Q: The target is a helix-turn-helix protein from Leucobacter, possibly a single domain of it.

Target sequence: MLLVRQEIGDVLRDFRLQKGRTLRQVAGDASVALGYLSEVERGQKEASSEILAAVADALDTPLSVILGEVSERLAIVEGLSLPMPSRVPDTVPVELVSGYGSELVTR

Starting minibinder: SESILERVYRINKRRMEFRGFRGTRRLRIFEEIYRRMEDYIEKHNISKDELLSLARSLWRISSLLQ

The predicted pose of the binder on its target:
Amino acid sequence: MLLVRQEIGDVLRDFRLQKGRTLRQVAGDASVALGYLSEVERGQKEASSEILAAVADALDTPLSVILGEVSERLAIVEGLSLPMPSRVPDTVPVELVSGYGSELVTR
Amino acid sequence: SESILERVYRINKRRMEFRGFRGTRRLRIFEEIYRRMEDYIEKHNISKDELLSLARSLWRISSLLQ
Repeated sequence: MLLVRQEIGDVLRDFRLQKGRTLRQVAGDASVALGYLSEVERGQKEASSEILAAVADALDTPLSVILGEVSERLAIVEGLSLPMPSRVPDTVPVELVSGYGSELVTR
Repeated sequence: SESILERVYRINKRRMEFRGFRGTRRLRIFEEIYRRMEDYIEKHNISKDELLSLARSLWRISSLLQ
């Protein structure tokens, strides 16, 4: 349940960014408060189905497409049985990342 | 059927593309690391636990490249 809320928020943010829209623009088009949409995107609030539909419409994106992406992202978590790791596991052979050290450090 | 490593690659490549990385050096790095993982798996007899470790690593790597 907590993972669903987080993935929905992340997917909504990704689609908004892909469309080049601001939180204010989408919140206005969906008739929701800016702060509320911000909390939804961060996984801090659970959006109702009516709110999800309004936001999807504001993004010119079918809700089924949004939920399909959520489903695919949840499949990773379910397949790994763990959330995203906080760092690259130490067991990775160094040859697989050789040459990219500067790109693979926290900035 | 699709392995967990393949699934992590496919979904995170799509996420990077959503975030504007299509055609960028960062996406090419991600693709090259995955290709190296494929070659590594073909050359070695890896365990299920090792496959899971590679998948988790690839997932974290996608985040670091964004």

A: All structures and binding outcomes here are computed predictions, with no experimental measurement behind them.

Q: The first step makes two substitutions in the binder's helix 3, L52→R and S57→A. What happens?

A: The pair ranks lower than the starting design and is dropped. L52 grazes the target's G79 and L80, and S57 rests against its P89, but the variant has no reliable docked arrangement. A charge beside the nonpolar L80 may be unwelcome, though this step cannot separate the two substitutions.

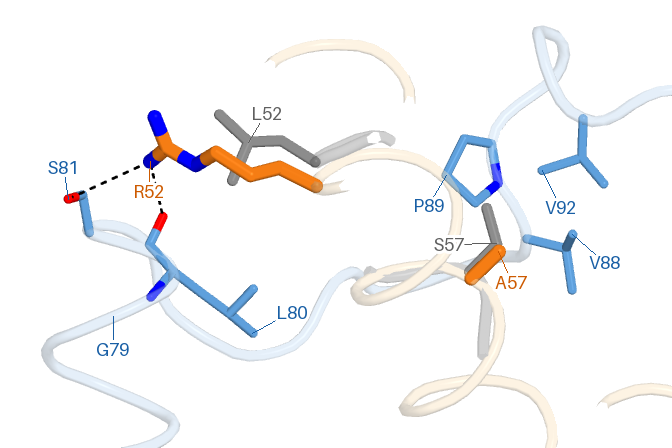
L52→R and S57→A near the target's G79, L80 and P89, with old side chains gray, new ones orange and target residues blue. The close-ups each come from a single predicted structure, whose polar contacts are dashed; a bond that most other predictions lack is treated as absent in the text.

Q: What about R19→W in helix 1?

A: It is predicted to destabilize the complex, so arginine stays. R19 forms salt bridges with the target's D10 and D14, despite the positive R13 and R73 nearby. Tryptophan is bulky and neutral, and its placement is uncertain. Giving up those charge pairs is the likely cost.

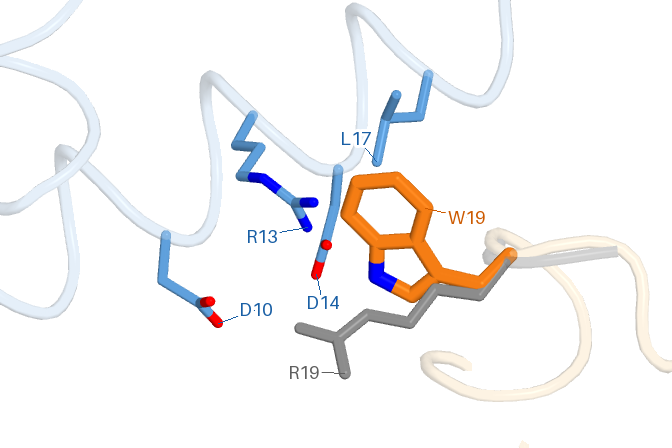
R19→W, overlaid on the earlier pose, beside the target's D10, R13, D14 and L17.

Q: How does R60→E in helix 3 fare?

A: It ranks lower, and the start remains the running best. R60 lies along the target's loop from P85 to V88 and hydrogen-bonds to the backbone of S86. Glutamate is shorter and cannot donate such a bond, which may be why no dependable binding mode emerges.

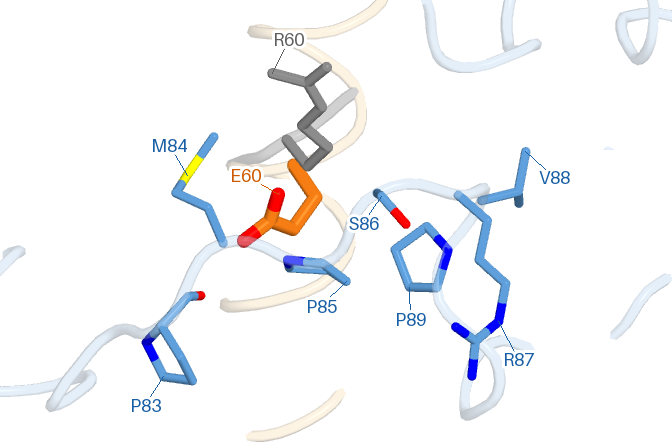
R60→E beside the target's loop from P83 to P89.

Q: And I11→V in helix 1?

A: This is expected to enhance affinity greatly, and it becomes the running best. Isoleucine sits against the target's E72 and I76; valine keeps both and also meets R73. Being one carbon smaller, it may let the helices settle together, although so modest a contact change does not fully explain the gain.

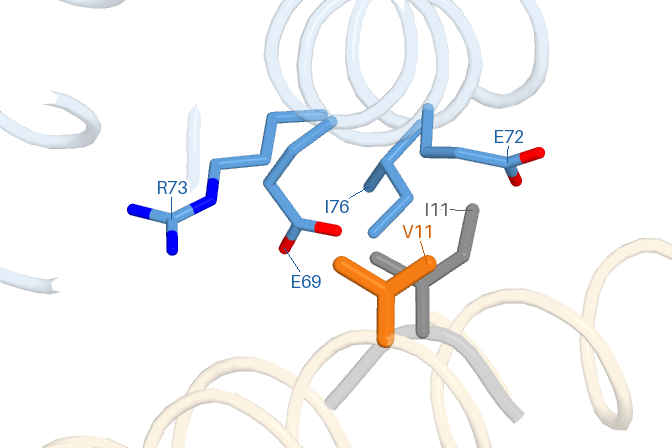
I11→V among the target's E69, E72, R73 and I76.

Q: With V11 in place, what do W59→R and S63→E do in helix 3?

A: Together they rank far lower and are discarded. W59 spreads over the target's nonpolar I76, V77, L80, P83 and M84, whereas arginine reaches only L80 and M84. Position 63 loses its contact with M84, and the binder's R36 and R60 also give up interactions. Removing a broad ring from a hydrophobic patch seems the main problem, but neither substitution appears alone.

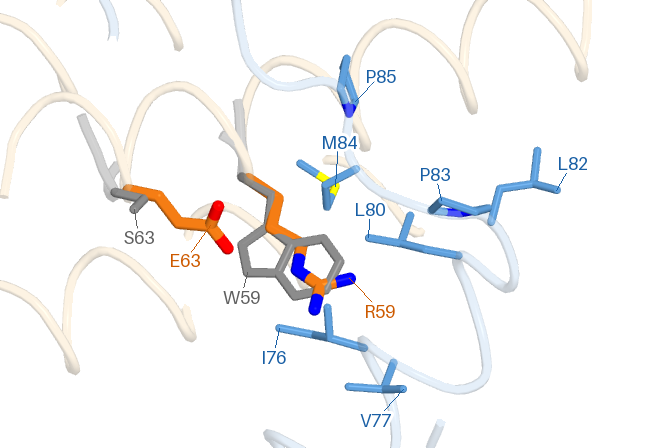
W59→R and S63→E near the target's I76, V77, L80, P83 and M84.

Q: What comes of F18→M in helix 1?

A: The substitution is predicted to stabilize the complex and joins V11 in the running best. Phenylalanine touches the target's D14, F15, Q18 and E69. Methionine lets go of E69, keeps the others and gains a backbone-to-backbone hydrogen bond with Q18. The binder's R15 adds a salt bridge to the target's D14, while V11 loses touch with E72. A flexible nonpolar chain may fit here more easily than a rigid ring.

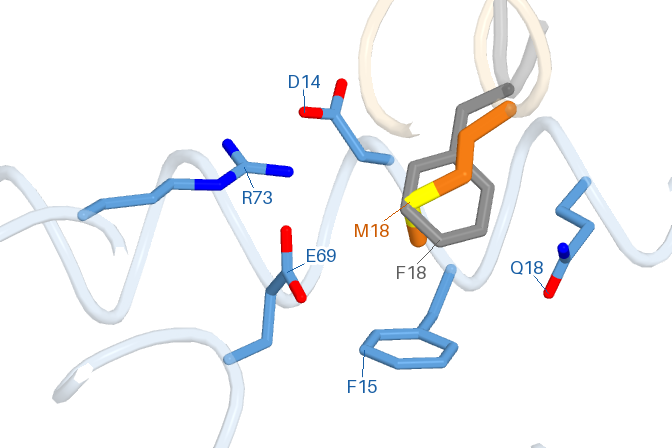
F18→M beside the target's D14, F15, Q18 and E69.

Q: Next is R15→Y, on the same helix.

A: Affinity is expected to fall sharply, so R15 is retained. Arginine pairs with the target's D10 and D14. Tyrosine still leans on D14 and R73 but forms no salt bridge, and the backbone bond from the binder's M18 disappears. Pairing with the aspartates appears to outweigh any repulsion from R73.

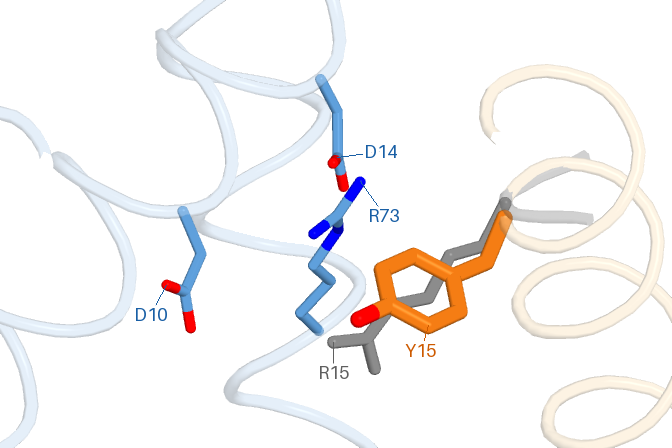
R15→Y with the target's D10, D14 and R73.

Q: Does K13→R in helix 1 change anything?

A: It ranks about level with the running best and is not adopted. Neither side chain makes a lasting contact with the target, and the charge is unchanged. The binder's R26 comes near the target's R107, with no apparent penalty.

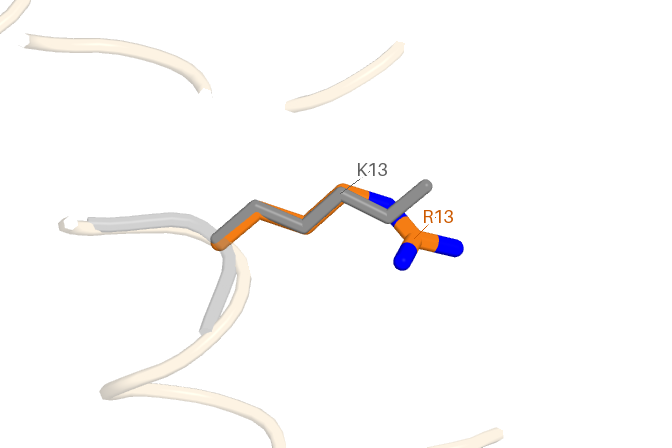
K13→R, with no target residue close enough to draw.

Q: What about R14→K with M18→K, both in helix 1?

A: They are predicted to destabilize the complex severely and are set aside. The binder's R14 pairs with the target's E69, and M18 nestles against its F15 and neighbors; the variant cannot be placed with confidence. Lysine preserves the charge at 14 but introduces one at 18, making 18 the likelier culprit, though the pair leaves this open.

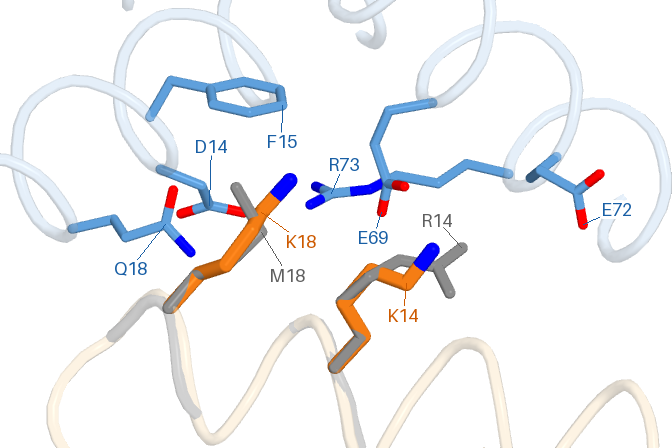
R14→K and M18→K, overlaid on the earlier pose, near the target's F15, Q18 and E69.

Q: How does V11→D in helix 1 compare?

A: It ranks far lower, and valine stays. V11 makes a nonpolar contact with the target's I76, while the aspartate variant finds no convincing pose. A carboxylate here would probably shed water beside I76 and face the acidic E72. Small size alone seems insufficient.

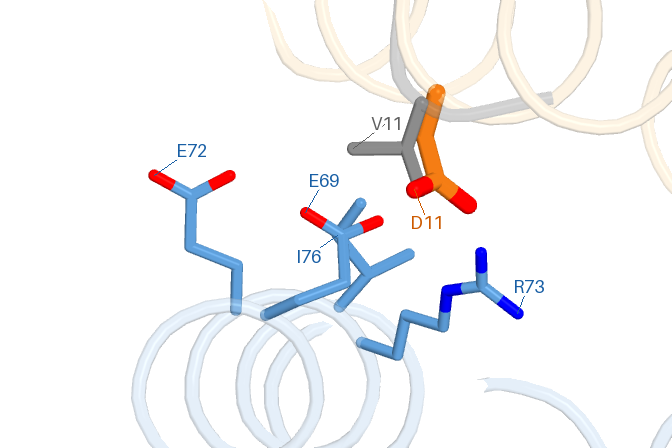
V11→D near the target's E69, E72, R73 and I76.

Q: And S53→A in helix 3?

A: Expected affinity is essentially unchanged, so serine remains. In the running best it hydrogen-bonds to the backbone of the target's P89, while alanine only brushes M84, V88 and P89. The binder's M18 also loses its backbone bond, suggesting that neither bond is decisive.

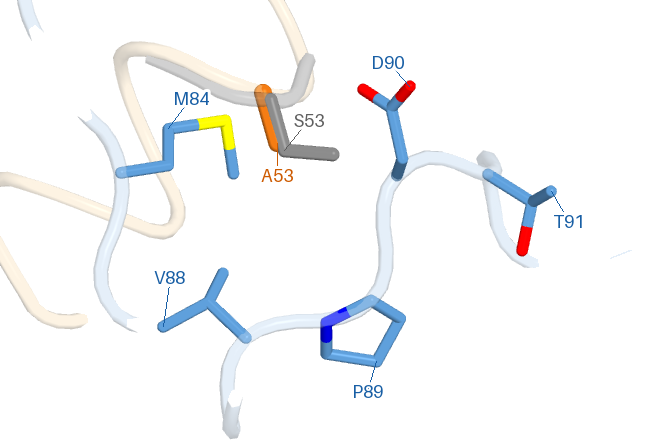
S53→A near the target's M84, V88, P89 and T91.

Q: What does M18→R do in helix 1?

A: It is expected to reduce affinity substantially and is rejected. Methionine's contacts with the target's D14, F15 and Q18 give way to an uncertain pose. As with the lysine pair, a positive charge beside F15 fares poorly, which suggests a preference for nonpolar side chains despite the acids nearby.

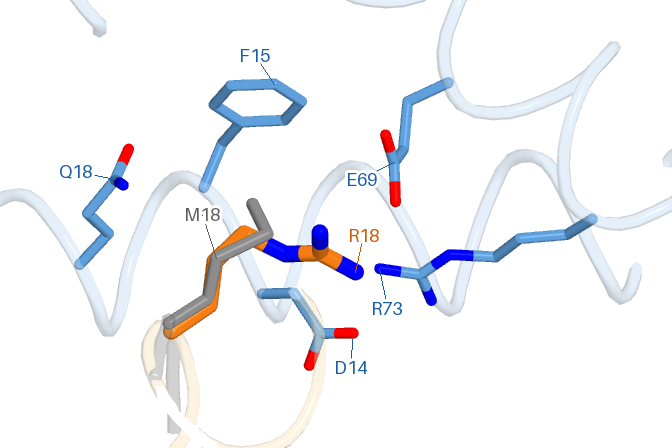
M18→R, overlaid on the earlier pose, with the target's D14, F15 and Q18.

Q: How about R10→E, also in helix 1?

A: The variant ranks much lower, leaving the running best as it is. R10 forms a salt bridge with the target's E72, whereas glutamate holds no contact and probably repels it. The binder's V8 also parts from the target's I76. A new salt bridge between the binder's R56 and the target's D90 does not compensate.

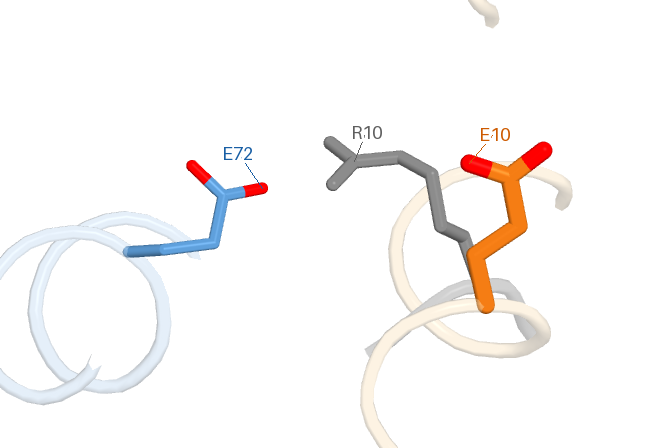
R10→E beside the target's E72.

Q: What follows from E32→V in helix 2?

A: Predicted stability is much the same, and glutamate is kept. Both side chains lie against the target's Y100, and the binder's L52 picks up a contact with the target's L82. The tyrosine contact apparently does not depend on a charge at 32.

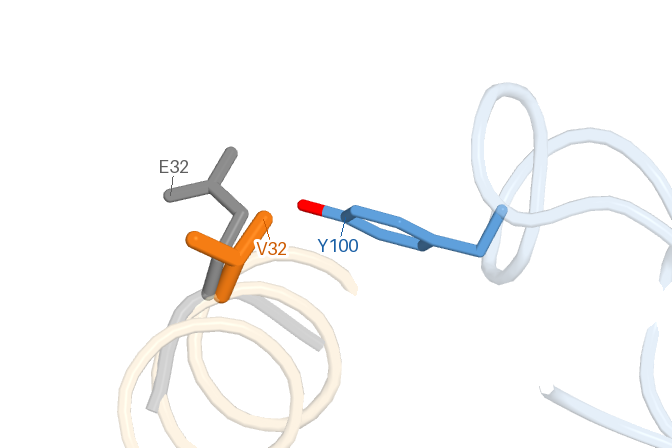
E32→V next to the target's Y100.

Q: What happens when helix 1 takes R15→E and M18→K together?

A: A large destabilization is predicted, and neither is carried forward. R15's salt bridges to the target's D10 and D14 vanish, as do M18's contacts around its F15, and neither replacement engages the target consistently. Glutamate would likely repel the aspartates, and lysine again charges position 18, so both may contribute.

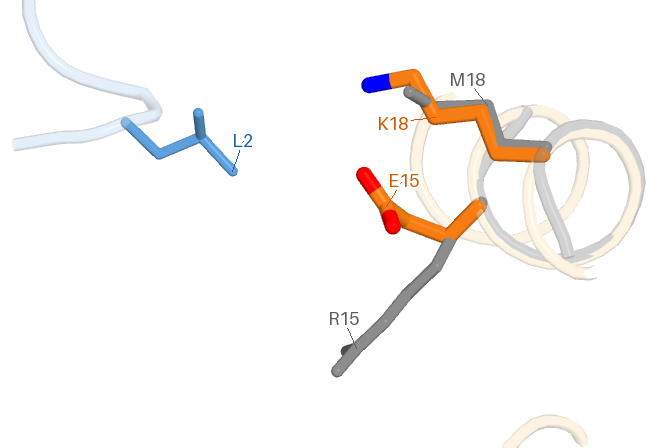
R15→E and M18→K near the target's L2, with the earlier binder overlaid on the new pose.

Q: How do S57→A and S63→R in helix 3 fare?

A: They rank higher, and both enter the running best. S57 only skims the target's T91 and V92, while alanine settles against P89, plausibly a good partner for a methyl group. Position 63 goes from no regular contact to a faint one with the target's R107. The binder's R56 gains a hydrogen bond to the backbone of the target's S81, and its Q66 backbone bonds to R107. Neither substitution can take sole credit, but the result points toward L52→R as the trouble in the first step.

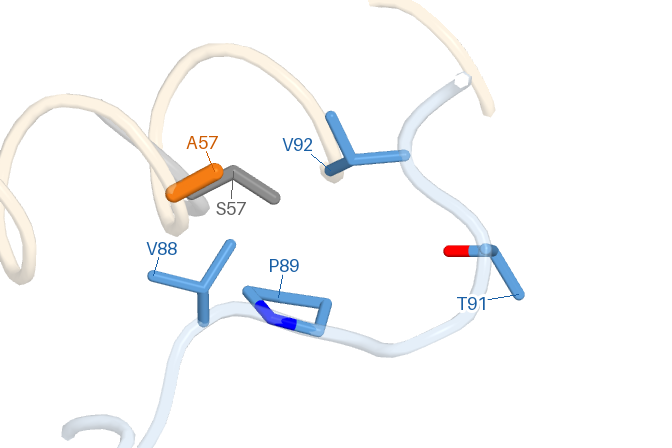
S57→A near the target's V88, P89, T91 and V92.

Q: And A55→I with R60→D, on that same helix?

A: This pair is expected to reduce affinity markedly and is dropped. Isoleucine turns a glancing contact with the target's L80 into a firmer one, but aspartate retains only P85 from arginine's run along P85 to V88. The binder's I4 and R7 also lose contacts with the target's G79, L80 and I76. An acid at 60 again seems unsuitable, though the bulkier isoleucine might also displace helix 1.

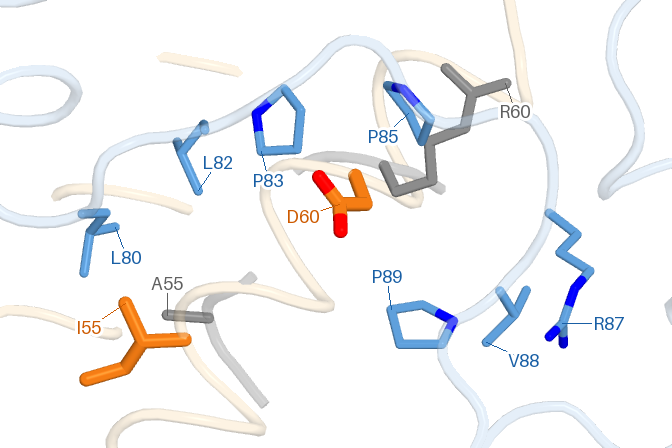
A55→I and R60→D near the target's L80, P85, R87 and V88.

Q: Which design is best overall?

A: The one carrying I11→V, F18→M, S57→A and S63→R. It ranks far higher than the start, and its interface is predicted with confidence.

Final minibinder: SESILERVYRVNKRRMEMRGFRGTRRLRIFEEIYRRMEDYIEKHNISKDELLSLARALWRISRLLQ

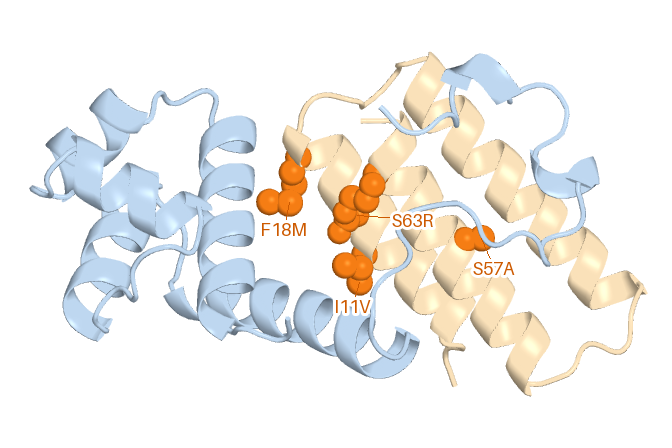
The final complex, with the target pale blue, the binder pale orange and the substituted side chains as orange spheres.

Q: What does this target want from a binder?

A: On helix 1, the predictions favor arginines at 10, 15 and 19, facing the target's acidic E72, D10 and D14. R14 also pairs with E69, though it never changes alone. Among these charges they favor nonpolar residues: a compact valine at 11 against the target's I76, and a flexible methionine at 18 against its F15.

On helix 3, they favor keeping the broad W59 over the target's L80, M84 and P85, and the long R60 along its loop from P85 to V88. A57 and R63 are supported as a pair. The binder's I29, I33, R36 and Y40 meet the target's stretch from P93 to E103, and I61, L64 and L65 cover its L104, but their preferences are untested. Positions 13, 32 and 53 tolerate the substitutions tried.

The predictions argue against acids at 10, 11 and 60, aromatic replacements at 15 and 19, and a positive charge at 18. On evidence from pairs only, they also discourage glutamate at 15 and arginine at 52 or 59.